Client: The target is a bacterial universal stress protein: MYKRILVPIDLQQDDRARRLGLNRAVELCRFYHAKLFALTVVPDMGMPIVAHYFPEDAGDKIVAEAETMLHEMVDSYIPDDIEVQHLVAQGSIYRRILRMAEKVDADLIVMPAHRMKLQDYLLGSNTAKVVRHAPCSVLVVRCDNDDCYELYEQNG

The starting minibinder is: MRVKVRARKRPDGSLEVDVTVEPPGSPIEFDLFLPLKPDEVEASFLIPEGYVAEVEREGDFVVVRVRRLQ

Here is the predicted structure of the unmutated complex.
Amino acid sequence: MYKRILVPIDLQQDDRARRLGLNRAVELCRFYHAKLFALTVVPDMGMPIVAHYFPEDAGDKIVAEAETMLHEMVDSYIPDDIEVQHLVAQGSIYRRILRMAEKVDADLIVMPAHRMKLQDYLLGSNTAKVVRHAPCSVLVVRCDNDDCYELYEQNG
Amino acid sequence: MRVKVRARKRPDGSLEVDVTVEPPGSPIEFDLFLPLKPDEVEASFLIPEGYVAEVEREGDFVVVRVRRLQ
Repeated sequence: MYKRILVPIDLQQDDRARRLGLNRAVELCRFYHAKLFALTVVPDMGMPIVAHYFPEDAGDKIVAEAETMLHEMVDSYIPDDIEVQHLVAQGSIYRRILRMAEKVDADLIVMPAHRMKLQDYLLGSNTAKVVRHAPCSVLVVRCDNDDCYELYEQNG
Repeated sequence: MRVKVRARKRPDGSLEVDVTVEPPGSPIEFDLFLPLKPDEVEASFLIPEGYVAEVEREGDFVVVRVRRLQ
């Protein structure tokens, strides 16, 4: 059914919440013999004063560090029998997720759990925007009441 | 247990839904958002024993909510 599964990974997220999404994505990849696309998005610093303090190539160093961290995490958590492609993007989190899903022709995006209420507008802002605009199916993996975390939402 | 959901928008605007159940899957609650475009969607996913699936339309999406049976 699903053949190309995109899982966005917040490198600063709590490890338990990150594993819920990854474990579900891995299970689906095994069941459907799908390829896994592991994506981390480096958010824009955004503020002019922050840009003033970074050297000209600071963006390249941040992306390179994110790629290194992503590789280490994938090696630690993803079984060797899963075909995985590592992806790093920089910019608007939800827009880069959507663009990458299109670019790799993903048929499923796996998002980790958010704090959710009875109404749909209480999804985290990035997850809500991905769900609203996705060109493919979106799976939101829920946690127990004690374990729900928002993807990329700690920046407020 | 795998659940296959096929949903189609009828000409009168109502939703036609077919559900099929297959071998067991992961014991995790989730929401699956399926874009209803053009007006038909089909999905297959795993549900463990002791879980139920509810299907509803939310705008341009079919949402499958999988929850632990109380």

Where does it sit?

Consultant: Binder residues E29, D31 and F33 pair backbone to backbone with the target strand running from V138 to R142, beside a helix bearing R24, E27, F31 and Y32. All structures and outcomes here are computed predictions, and real binding may differ. We call the best design so far the template.

Client: Binder R2 rests against target F31, and D31 makes a backbone hydrogen bond to target V140. Would I regret ordering R2K with D31L?

Consultant: Probably; predicted binding gets worse. The model cannot place this candidate reliably, and either replacement could be responsible.

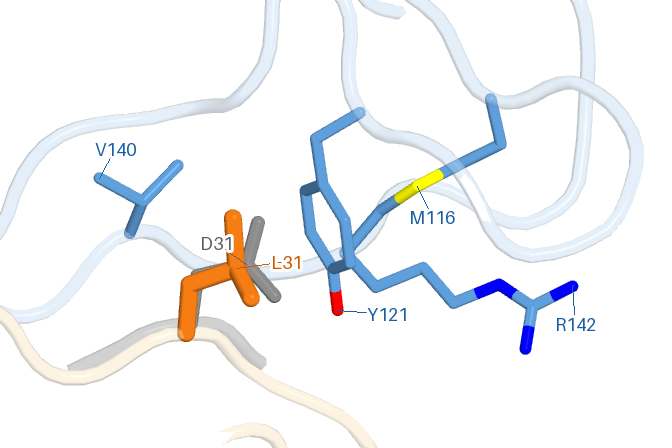
D31L near target M116, Y121, V140 and R142, with the old side chain gray, the new one orange and target residues blue. In every panel, a dashed line is a polar contact in that particular model; the text counts only contacts that most of the models share.

Client: Binder K4, A7 and D39 have no stable target contacts. Do K4E, A7P and D39E together diminish binding?

Consultant: No, predicted binding is enhanced, and this becomes the template. The binder shifts: P7 meets target Y2, E4 grazes target Y32, and E39 stays free. Binder F30, S44 and L46 lose contact with target R24, Y32 and F31, respectively. The new seating may fit better, but no single replacement can take credit.

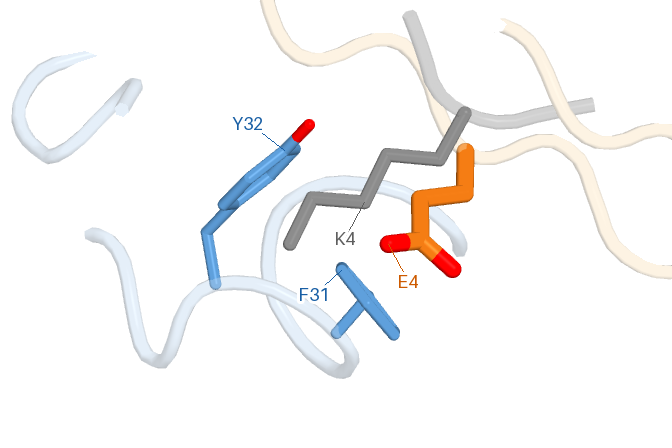
K4E near target F31 and Y32, with the old binder overlaid on the new pose.

Client: Binder F30 lies against target L139. Would F30Q be an upgrade?

Consultant: No, a large predicted downgrade, with no dependable docking. A polar amide is probably a poor substitute for an aromatic ring against leucine.

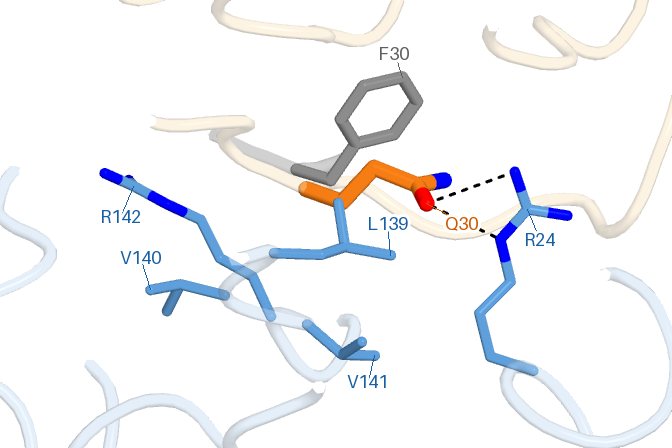
F30Q near target R24, L139, V140, V141 and R142.

Client: Binder V3 only brushes target E27 and L28. Does V3I tighten or loosen the modelled complex?

Consultant: It tightens it, so I3 joins the template. It nestles against target L28 and L139 and forms a backbone hydrogen bond to target Y32. The extra methylene likely helps fill this hydrophobic patch.

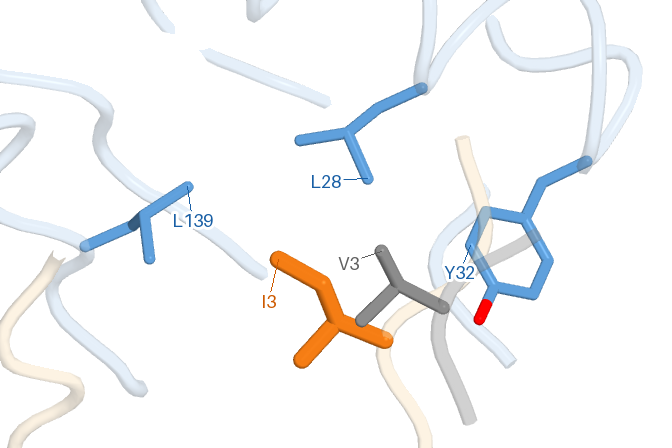
V3I near target L28, Y32 and L139, with the old binder overlaid on the new pose.

Client: Binder V5 skims target M1, F61 contacts target V131 and R132, and R67 lies against the similarly charged target R142. How does V5E, F61H and R67K compare with the template?

Consultant: It falls short in predicted affinity. E5 hydrogen-bonds to target Y2 and S137, H61 bonds to the target R132 backbone but leaves V131, and K67 hardly reaches R142. Binder D31 gains a salt bridge to R142, while E29 nears the like-charged target D144. The new polar contacts may not repay the lost hydrophobic one.

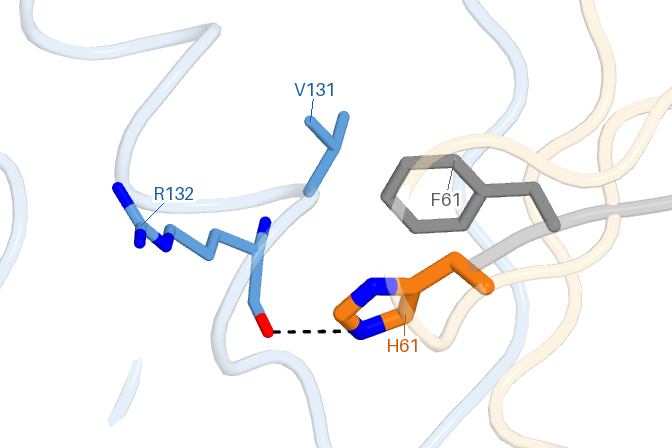
F61H beside target V131 and R132.

Client: Binder I28 leans on target R24. F33 covers target V131 and V140 and pairs with the V138 backbone. Would I regret I28D with F33V?

Consultant: Probably; predicted binding gets much worse, and the placement is uncertain. Both replacements remove hydrophobic surface, a plausible cause, but their effects cannot be separated.

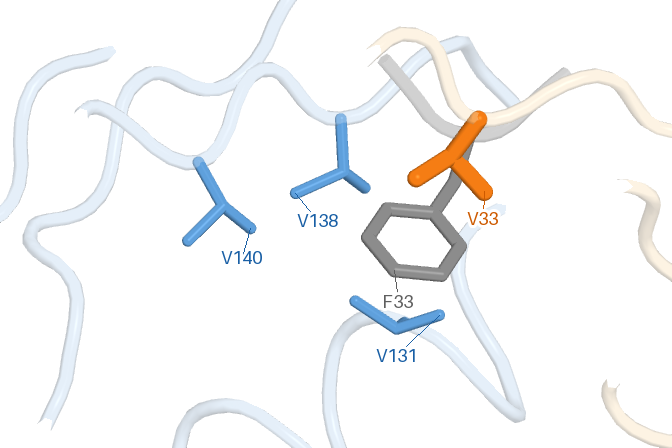
F33V near target V131, V138 and V140, with the variant overlaid on the earlier pose.

Client: Is binding diminished by F33D alone, at that same valine-lined spot?

Consultant: Yes, greatly, in the prediction, and no convincing complex forms. Aspartate would lose the ring's coverage and put a charge against nonpolar side chains.

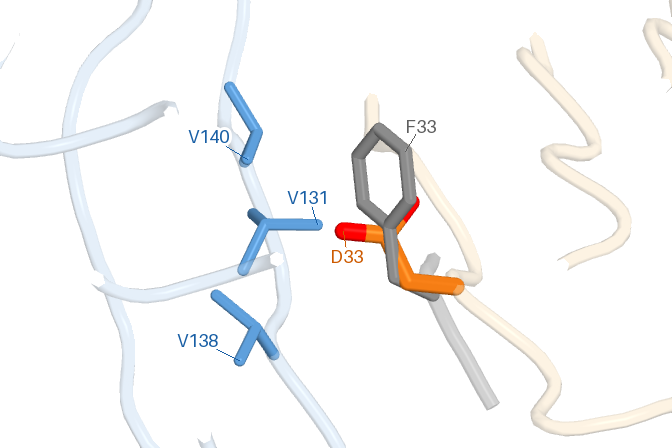
F33D near target V131, V138 and V140, with the variant overlaid on the earlier pose.

Client: Binder S26 now hydrogen-bonds to target R24, F30 contacts target L139, and D31 pairs with target V140. Would S26D, F30Y and D31L be an upgrade?

Consultant: No, a large predicted downgrade. The model settles on no arrangement, so contacts cannot explain it. D31L has now appeared in two weaker candidates, though never alone.

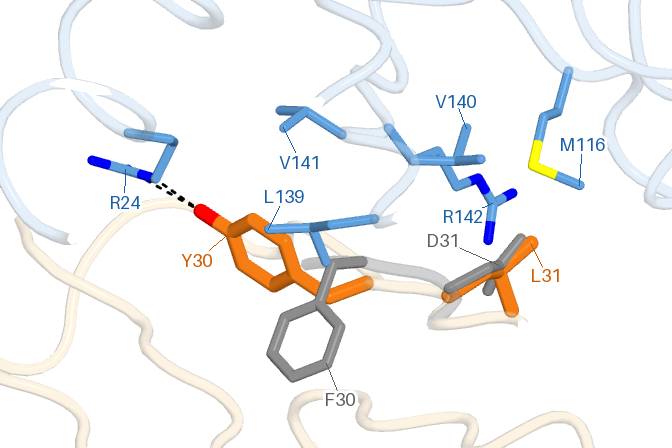
D31L and F30Y near target R24, M116, L139, V140, V141 and R142.

Client: Binder S26 has that bond to target R24, and L34 grazes target S137. Does S26H with L34K tighten or loosen the modelled complex?

Consultant: It loosens it greatly, leaving no trustworthy pose. Histidine may lose the hydrogen bond, or lysine may disturb the pairing strand.

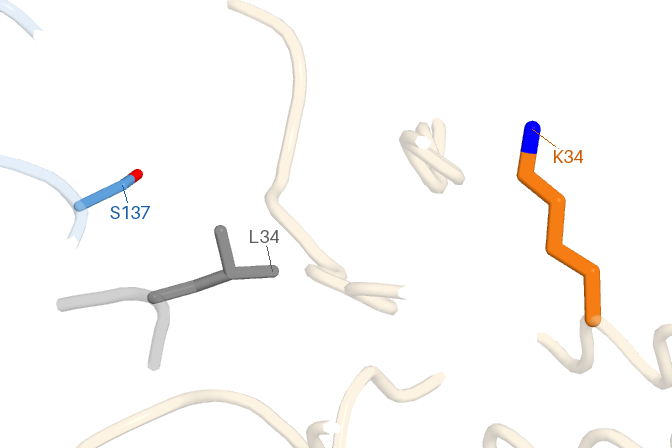
L34K near target S137, with the variant overlaid on the earlier pose.

Client: How does F33H compare with the template, whose phenylalanine covers target V131 and V140?

Consultant: It falls far short in predicted affinity, without reliable docking. Histidine keeps a ring but is smaller and more polar. Taken with the valine and aspartate results, that suggests this spot needs both bulk and hydrophobicity.

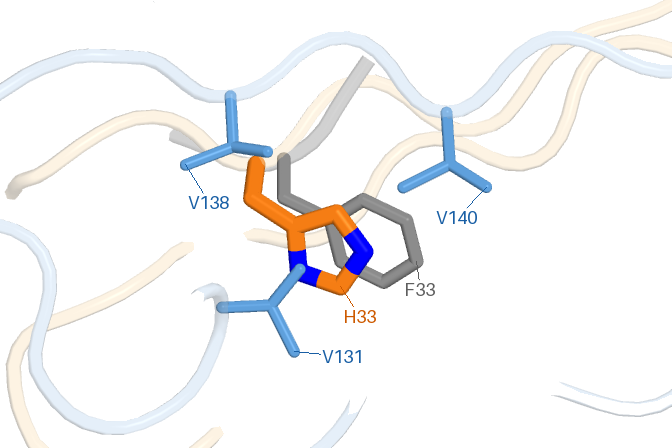
F33H near target V131, V138 and V140.

Client: Binder F30 touches target L139, while R68 has no lasting contact. Would I regret F30L with R68E?

Consultant: Probably; predicted binding gets much worse, and the binder's position is unresolved. Leucine may fill the space less well, though the charge reversal could contribute.

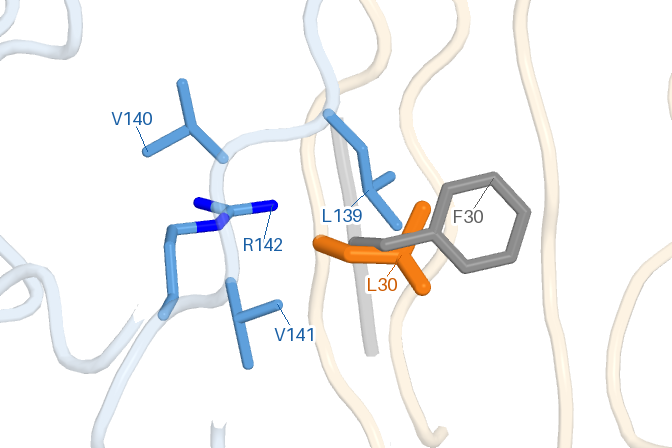
F30L near target L139, V140, V141 and R142.

Client: Binder R2 rests on target F31, and F61 on target V131 and R132. Does R2V with F61W diminish binding?

Consultant: Yes, predicted binding drops sharply. Both positions keep their partners, and W61 adds a hydrogen bond to the V131 backbone. However, binder M1 loses target L28, P24 loses target E27, and E29 loses its salt bridge to target R142. Altered bulk may strain the fit elsewhere.

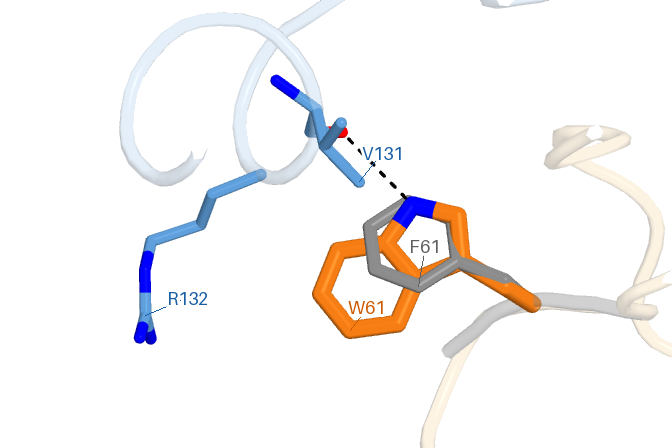
F61W beside target V131 and R132.

Client: Binder E4 touches target M1, and F30 touches target L139. Would E4D with F30L be an upgrade?

Consultant: No, a large predicted downgrade. L30 retains L139, and D4 contacts target L28 and hydrogen-bonds to target Y32. But the binder shifts, and despite some new contacts, its M1 and I3 both leave L28. Uncovering that hydrophobic residue is a likely cost.

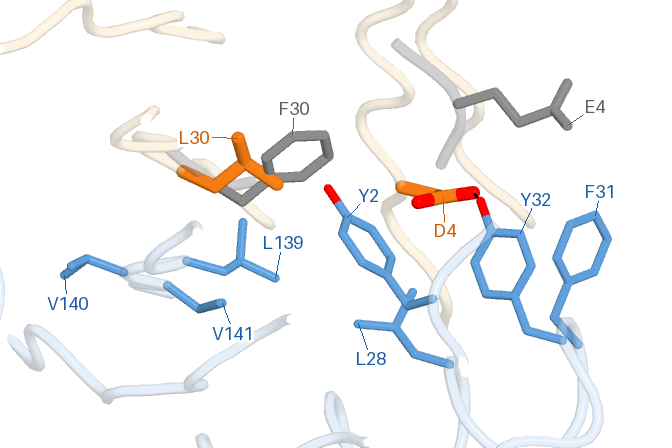
F30L and E4D near target Y2, L28, F31, Y32, L139, V140 and V141.

Client: Binder R6 and V17 make no persistent target contact. Does R6S with V17L tighten or loosen the modelled complex?

Consultant: It tightens it, and both enter the template. Neither new residue engages the target, so contacts don't explain the gain. An effect on the binder's own fold is possible.

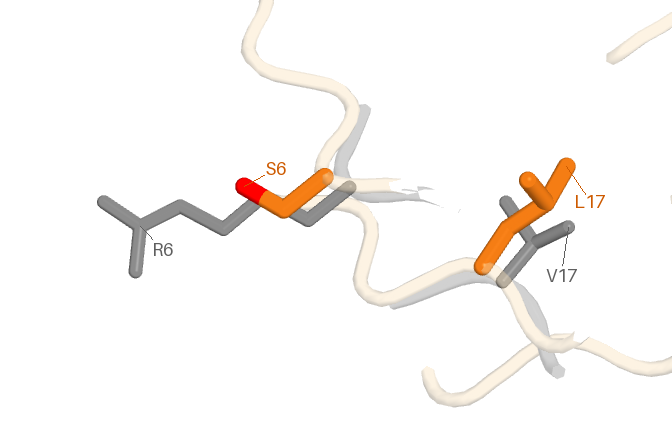
R6S and V17L, with no target residue close enough to draw.

Client: Binder V41 and L46 are also off the interface now. How does V41A with L46H compare with the template?

Consultant: It falls short in predicted affinity. Both positions remain out of contact; losing hydrophobic bulk might unsettle their strand.

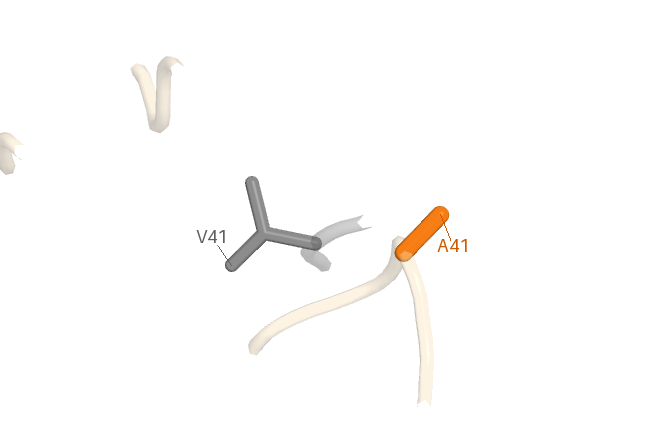
V41A, with no target residue close enough to draw.

Client: Binder F45, like L46, has no steady partner on the target. Would I regret F45R with L46H?

Consultant: Probably; predicted binding gets much worse. Neither engages the target, yet binder P24 and P27 lose their contacts with target E27 and R24. Binder R68 gains a salt bridge to target D144, but E29 also approaches that negative charge. The binder's fold may be disturbed.

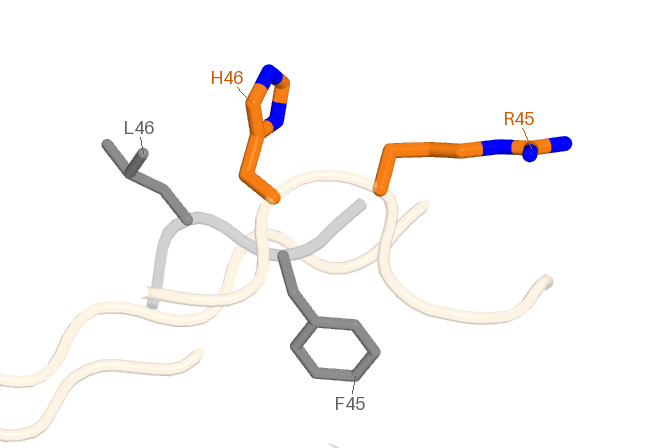
F45R and L46H, with the old binder overlaid on the new pose and no target residue close enough to draw.

Client: Which design is best overall?

Consultant: The one carrying V3I, K4E, R6S, A7P, V17L and D39E. Its interface is confidently modelled, and its predicted binding is far better than the start's: MRIEVSPRKRPDGSLELDVTVEPPGSPIEFDLFLPLKPEEVEASFLIPEGYVAEVEREGDFVVVRVRRLQ

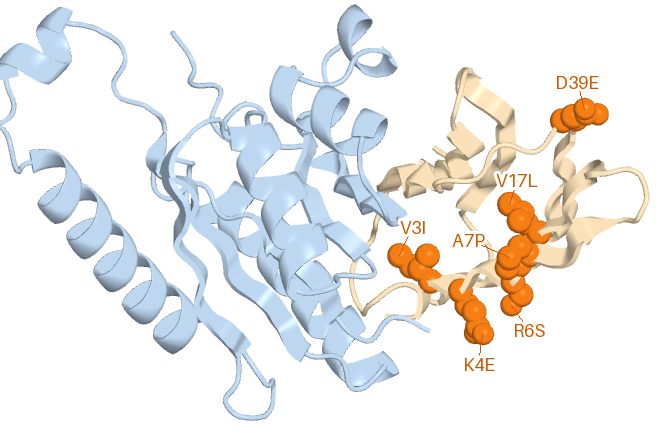
The final complex, with the target pale blue, the binder pale orange and side chains that differ from the start as orange spheres.

Client: So what does this target want from a binder?

Consultant: The predictions favor a strand whose positions 29, 31 and 33 pair with the backbone of target R142, V140 and V138, supported by hydrophobic side chains. Phenylalanine is preferred at binder position 30, against target L139, and at 33, against target L123, V131 and V140. Single replacements support both choices, as they do isoleucine at 3, against target L28 and L139.

With less certainty, the predictions favor keeping binder M1 against target L28, F61 over target V131 and R132, and the acidic E29 and D31 beside target R142. They argue against smaller or more polar residues at 30 and 33, and against trading hydrophobic coverage for extra hydrogen bonds. Stripping hydrophobic side chains from binder positions 41, 45 and 46 also looks risky, even though they lie off the interface.